# Fitting a minibinder to a YCII-related domain-containing protein

How does a small helical protein grip a surface where acidic, basic and nonpolar side chains lie close together? This site on a bacterial YCII-related domain-containing protein mixes all three across helices and loops, and any polar group that a binder covers needs a partner to replace the water it loses.

Target sequence: MPIATKYLFVVSMDVAKDKEALFNEVYDTEHVPLLKKVPGVHSVTRLKTEPAAFMLGGERKPLDGAGQASYVALYEIDSPDVLLSKEWAAAVEKGRWPTEVRPFTSNRRHVVRKVL

Starting minibinder, 76 residues: GEELYREVKRLEELIKGEGPEARYYPKAILEVLKREKDPEAARREIAFLAKNYIKNSKGIEPSIRFSLERILELLQ

Here is the predicted structure of the unmutated complex.
Amino acid sequence: MPIATKYLFVVSMDVAKDKEALFNEVYDTEHVPLLKKVPGVHSVTRLKTEPAAFMLGGERKPLDGAGQASYVALYEIDSPDVLLSKEWAAAVEKGRWPTEVRPFTSNRRHVVRKVL
Amino acid sequence: GEELYREVKRLEELIKGEGPEARYYPKAILEVLKREKDPEAARREIAFLAKNYIKNSKGIEPSIRFSLERILELLQ
Repeated sequence: MPIATKYLFVVSMDVAKDKEALFNEVYDTEHVPLLKKVPGVHSVTRLKTEPAAFMLGGERKPLDGAGQASYVALYEIDSPDVLLSKEWAAAVEKGRWPTEVRPFTSNRRHVVRKVL
Repeated sequence: GEELYREVKRLEELIKGEGPEARYYPKAILEVLKREKDPEAARREIAFLAKNYIKNSKGIEPSIRFSLERILELLQ
């Protein structure tokens, strides 16, 4: 499916092993649904980093994911201003995420990318 | 106990000058103390939170580091 918006907000992180199940539960059942209701958020797709390999220059090159977070969320958004909206600000603080999940995450990165 | 609660409240005060993500940690610790009935489980979660703050912070303020170390000590 092509990305449907001009901007992609990319959020990546690791999570404490003991909290991984809760992290995925809260993300999927609370955090994503709440953020999808924010005006200007069109979709949220969650990803897990997988070991892999690819061919480059006739050689098999492993992809070990070094330095990369294990979990990524892709937010298709109308513009970066969505991330400054009062609706976004409220949604990110709802439910179990801010106190039961977020403090147990690490290696967090947030970046906006413009779709070319 | 009561001493641990007071130290977490002190951390909350010390951390006010830090960014908004830092302020989640004393709140998360207080929530563990409220929610978690098993003392060993509470100790493990609070220890992780304290260590995770230290790991995720660039240039941790000495008074905040001392407060976190005090909290870990009180959990022993």

Every structure here, like every gain, loss or tie, is computed rather than measured. Each trial is compared with the working design, the best variant so far. Target residues are always labelled as such, and all others belong to the binder.

## Trial 1

Is the K9R and A28F variant a stronger or weaker binder than the start?

Result: Weaker, by prediction. Helix 1 keeps a positive charge, while helix 2 trades a methyl group for a bulky aromatic side chain. Neither design docks convincingly, so contacts cannot explain the loss.

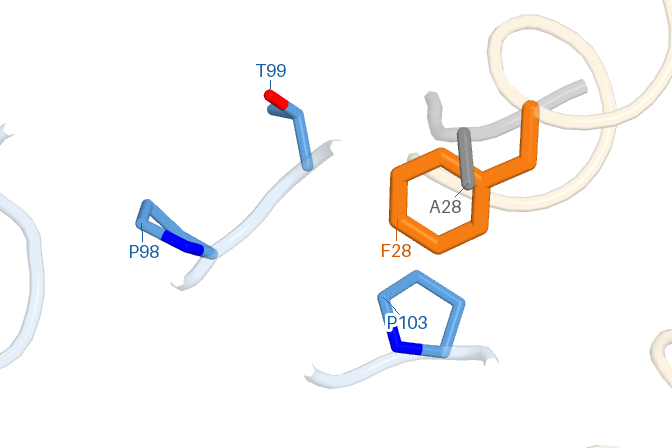
A28F near target P98, T99 and P103, with the old side chain gray, the new one orange and target residues blue. Each close-up shows one of several predicted models, with close polar atoms joined by dashes; the text follows the consensus of the predictions, so the two can differ.

## Trial 2

After K16R and Y25F, how well does this binder bind?

Result: Less well, the prediction suggests. Helix 1 exchanges one basic residue for another, and a ring on helix 2 loses its hydroxyl. With no reliable pose before or after, the cause stays open.

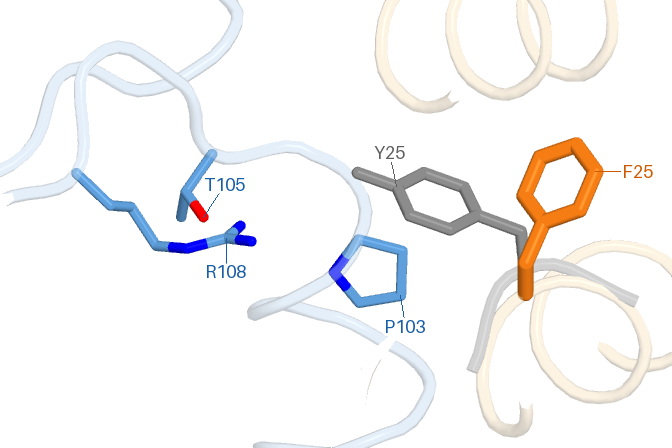
Y25F with target P103, T105 and R108.

## Trial 3

Does the E21Y and F48K variant hold onto the target as well as before?

Result: No, its predicted hold is weaker. An acid on helix 2 becomes aromatic, and an aromatic on helix 3 becomes basic. Placement is again too uncertain to interpret, and the start remains the working design.

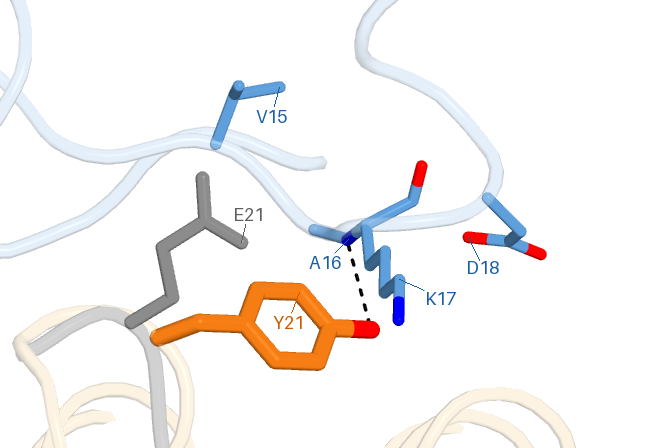
E21Y with target V15, A16, K17 and D18, the old binder overlaid on the new pose.

## Trial 4

Does E45Q strengthen or weaken the complex?

Result: It greatly strengthens the modelled complex and is carried forward. A well-defined pose appears, with Q45 on helix 3 resting against target D18, K19 and F104. Glutamine is about the size of glutamate but uncharged, so the mutation plausibly removes repulsion from target D18 and the cost of burying a charge beside a ring.

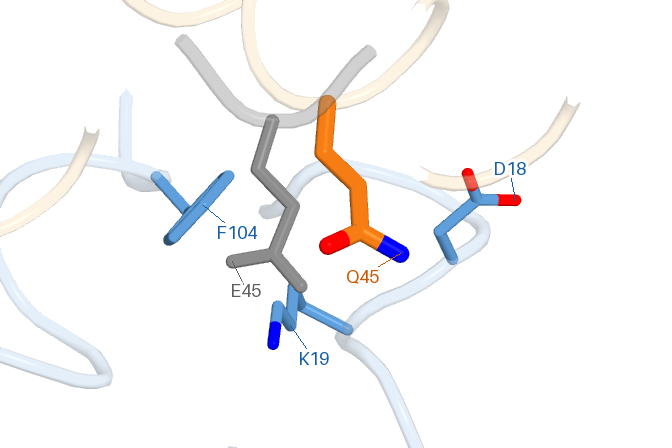
E45Q with target D18, K19 and F104.

## Trial 5

Is there any binding benefit from Y24G with N56E?

Result: Yes, a predicted benefit, and both are kept. On helix 2, Y24 hydrogen-bonds to target E93 and lies against target P98 and T99, whereas glycine only grazes the surface. On helix 3, E56 meets target S106, where asparagine has no lasting contact. The new contact may outweigh those lost, or removing the ring may let the helix settle; the pair cannot tell us which.

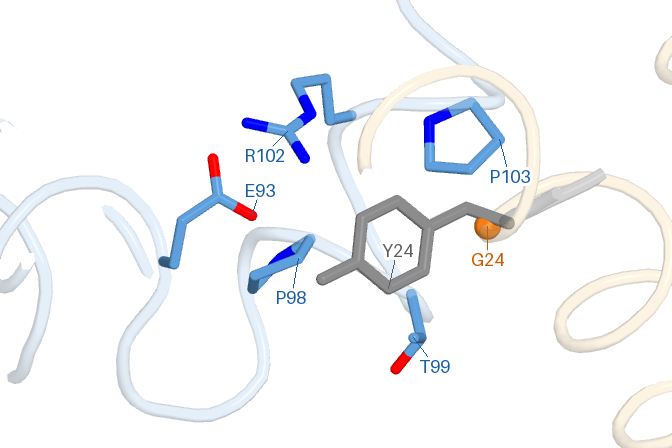
Y24G with target E93, P98, T99, R102 and P103.

## Trial 6

Is V32Y with N52L a neutral change for binding?

Result: No, it is predicted to be highly detrimental, and the pose becomes uncertain. N52 on helix 3 hydrogen-bonds to the backbone of target P103 and T105, which a leucine side chain cannot do. V32 on helix 2 only brushes target F104, but tyrosine might crowd it.

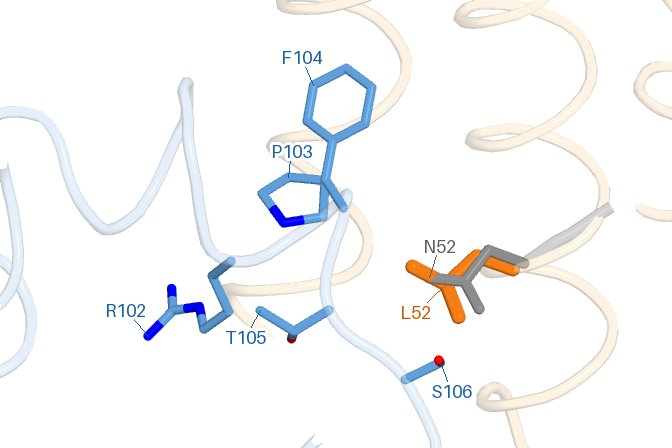
N52L overlaid on the earlier pose, with target R102 through S106.

## Trial 7

Is the P20E and N52L variant a stronger or weaker binder than the working design?

Result: Far weaker in the prediction, with no dependable pose. P20 on helix 2 only skims target E93 and R102. Losing the N52 hydrogen bonds again seems the likelier cause, though P20E may contribute.

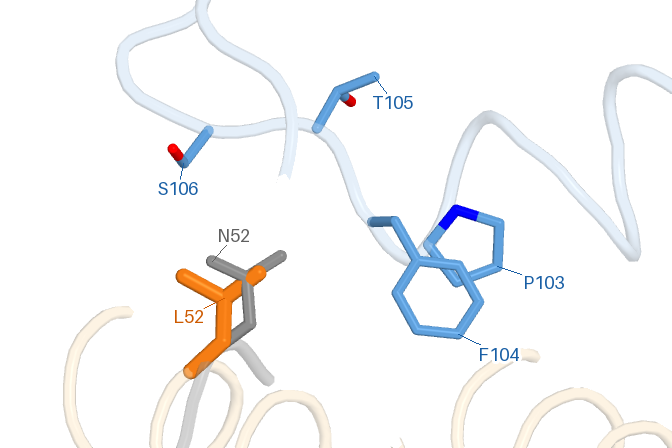
N52L with target P103 through S106.

## Trial 8

After L49W and N52L, how well does this binder bind?

Result: It is expected to bind much less well, and no longer docks reliably. L49 on helix 3 nestles against target P103 and F104. Tryptophan may overfill that space, but its effect cannot be separated here from the missing N52 amide.

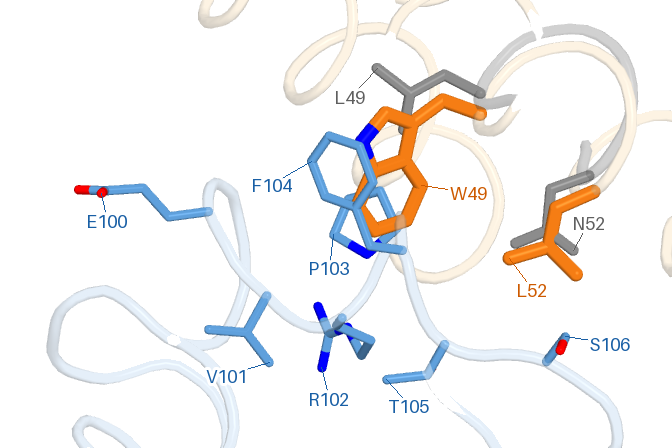
L49W and N52L overlaid on the earlier pose, with target E100 through S106.

## Trial 9

Does the E21R and E56S variant hold on as well as before?

Result: No, it is predicted to hold on less well. E21 on helix 2 lies against target R102 and forms a salt bridge with target R108; arginine instead puts a like charge beside the latter. The shorter S56 also loses contact with target S106. Both changes could cost something.

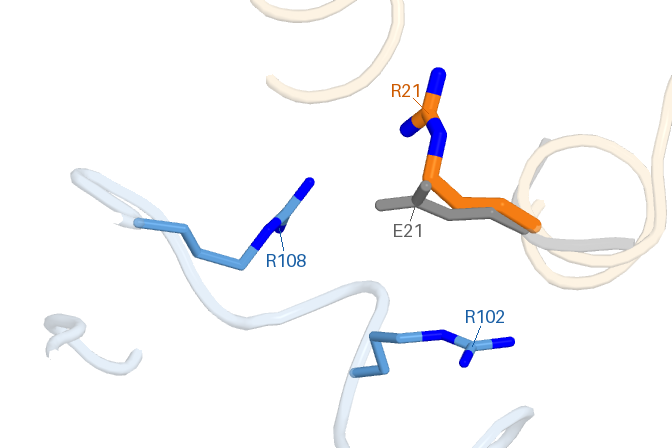
E21R with target R102 and R108.

## Trial 10

Does N52Q strengthen or weaken the complex?

Result: It sharply weakens the modelled complex, leaving no trustworthy pose. Glutamine keeps the amide and adds just one methylene. Hydrogen bonds depend on distance and angle, so the backbone of target P103 and T105 appears to require asparagine's reach as well as its polarity.

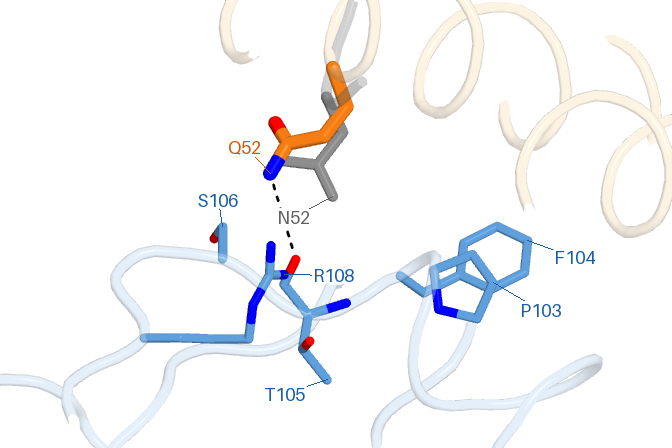
N52Q with target P103 through S106 and R108.

## Trial 11

Is there any binding benefit from A28I with L49W?

Result: None; the pair is a large predicted liability. A28 on helix 2 and L49 on helix 3 both sit against target P103. With both enlarged, the pose is unresolved, perhaps because the proline no longer has room.

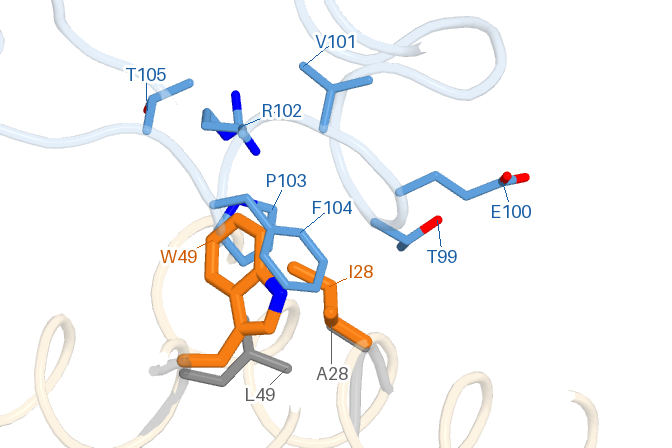
L49W and A28I overlaid on the earlier pose, with target T99 through T105.

## Trial 12

Is R44E with F48K neutral as far as binding goes?

Result: No, it is computed to be very detrimental. On helix 3, position 44 loses its salt bridge to target D18. K48 takes over that bridge, but gives up the ring's contacts with target A16 and F104, while Q45 stops packing against target D18 and F104. A replacement charge pair seems poor compensation for so much lost packing.

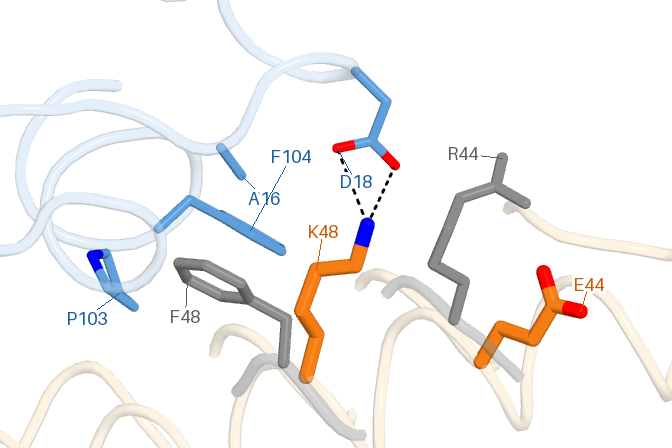
F48K and R44E with target A16, D18, P103 and F104.

## Trial 13

Is the I15V and E31L variant a stronger or weaker binder?

Result: Stronger, by prediction, and both mutations join the working design. Position 15 on helix 1 makes no persistent target contact either way. On helix 2, L31 lightly touches target T99 and E100, whereas E31 has no steady partner. Removing an acid near target E100 may help, but such faint contacts do not settle the cause.

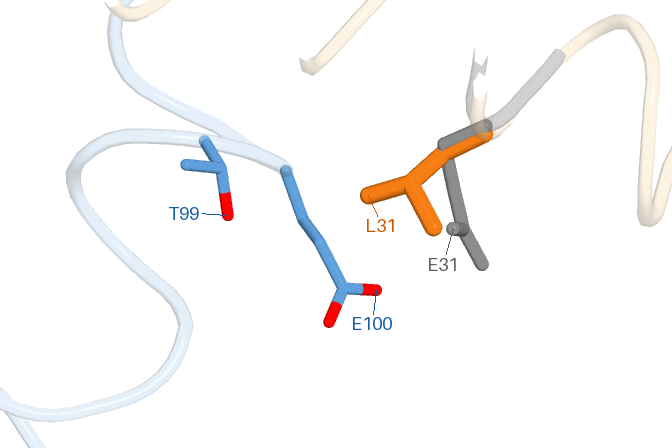
E31L with target T99 and E100.

## Trial 14

After L49F, how well does this binder bind?

Result: Much less well, according to the prediction, and its placement becomes unreliable. This mutation isolates position 49. Phenylalanine is still hydrophobic, so the fit against target P103 and F104 probably depends on leucine's smaller, branched shape.

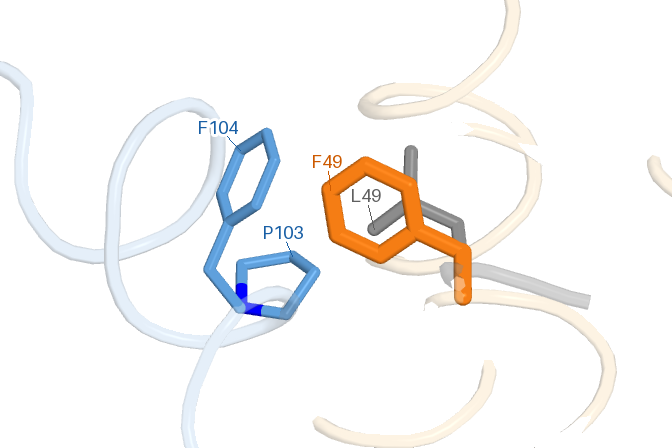
L49F with target P103 and F104.

## Trial 15

Does the R44Q and L49F variant hold on as well as the working design?

Result: No, its predicted hold is far weaker, with no clear pose. Glutamine lacks the charge for R44's salt bridge to target D18. L49F already does great harm alone, so any added cost is unknown.

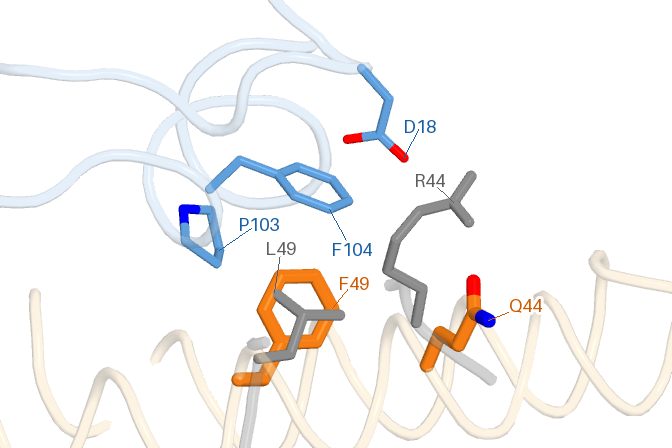
L49F and R44Q with target D18, P103 and F104.

## Trial 16

Do L31K and R35Q strengthen or weaken the complex?

Result: Neither; predicted binding is about the same, and the working design stays. On helix 2, position 35 gives up its salt bridge to target E100, while K31 forms one and hydrogen-bonds to target T99. Moving the positive charge by one helical turn looks like an even trade.

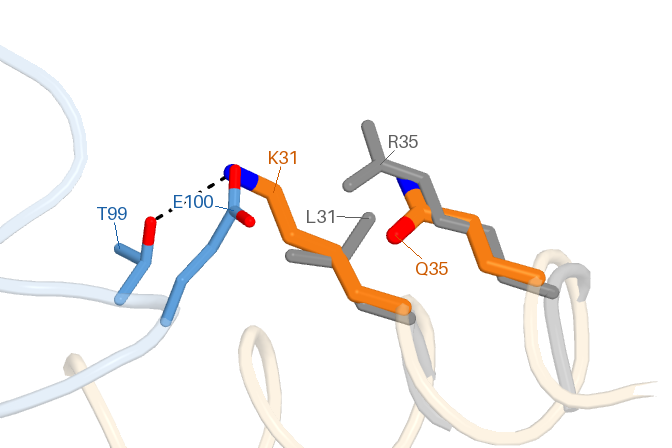
L31K and R35Q with target T99 and E100.

## Trial 17

Is there any binding benefit from V32T?

Result: No benefit and no harm are predicted, so valine stays. These similarly shaped side chains both just graze target F104, which may be why a hydroxyl can replace a methyl group.

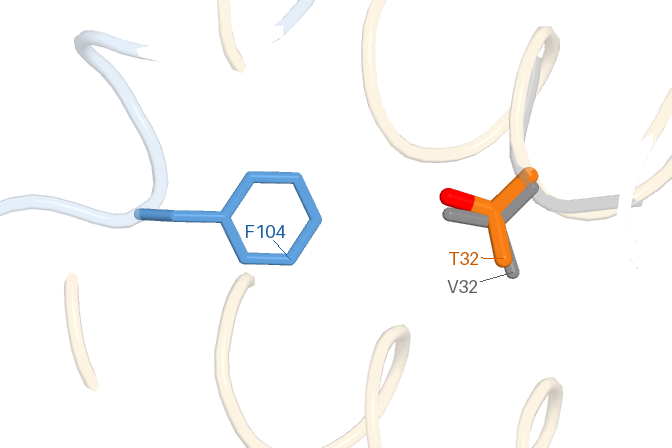
V32T with target F104.

## Trial 18

Is A28L with E56D a neutral change for binding?

Result: No, it is predicted to be strongly detrimental. L28 reaches beyond target P103 to target E100 and F104, and D56 forms a salt bridge with target R108. Yet E21 loses its bridge to target R108, R35 its bridge to target E100, and K27 its packing against target T99. Leucine may wedge helix 2 away, or aspartate may compete with E21.

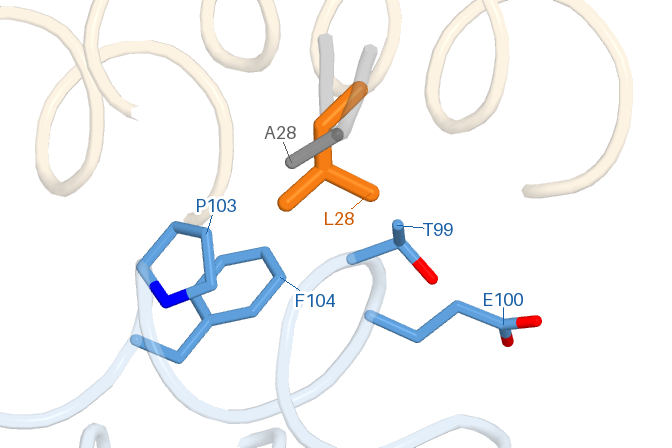
A28L with target T99, E100, P103 and F104.

## What this target wants

The best design in the series comes from trial 13. It carries I15V, Y24G, E31L, E45Q and N56E, and has a confidently modelled interface with far better predicted binding than the start.

Final sequence: GEELYREVKRLEELVKGEGPEARGYPKAILLVLKREKDPEAARRQIAFLAKNYIKESKGIEPSIRFSLERILELLQ

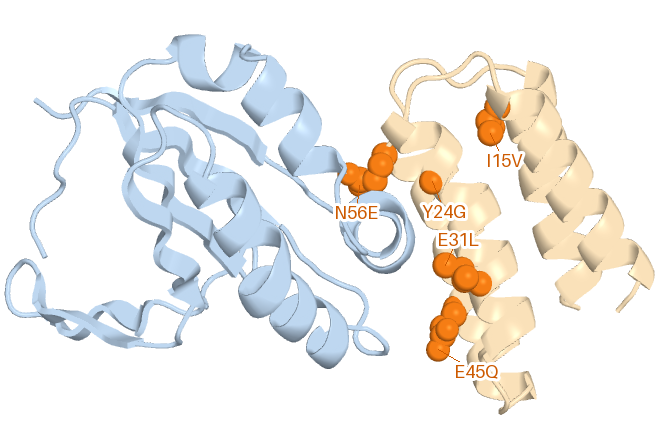
The whole final complex, with the target pale blue, the binder pale orange and side chains that differ from the start as orange spheres.

The predictions favor a close nonpolar fit around target P103 and F104, supplied by Y25, a small A28, an aromatic F48 and an aliphatic L49. Two neutral amides flank it: Q45 hydrogen-bonds to target D18, and N52 to the backbone of target P103 and T105. Single mutations give the clearest support to Q45, L49 and N52.

Around this center, they favor complementary charges, with E21 facing target R108, R44 facing target D18, and a base at 35 or 31 facing target E100. K27 rests against target T99, while E56 meets target S106 and hydrogen-bonds to the backbone of target N107.

They disfavor glutamate at 45, aromatic rings at 49 and a longer or nonpolar side chain at 52. Paired mutations also argue, less directly, against bulk at 28, lysine at 48 and reversed charges at 21 or 44.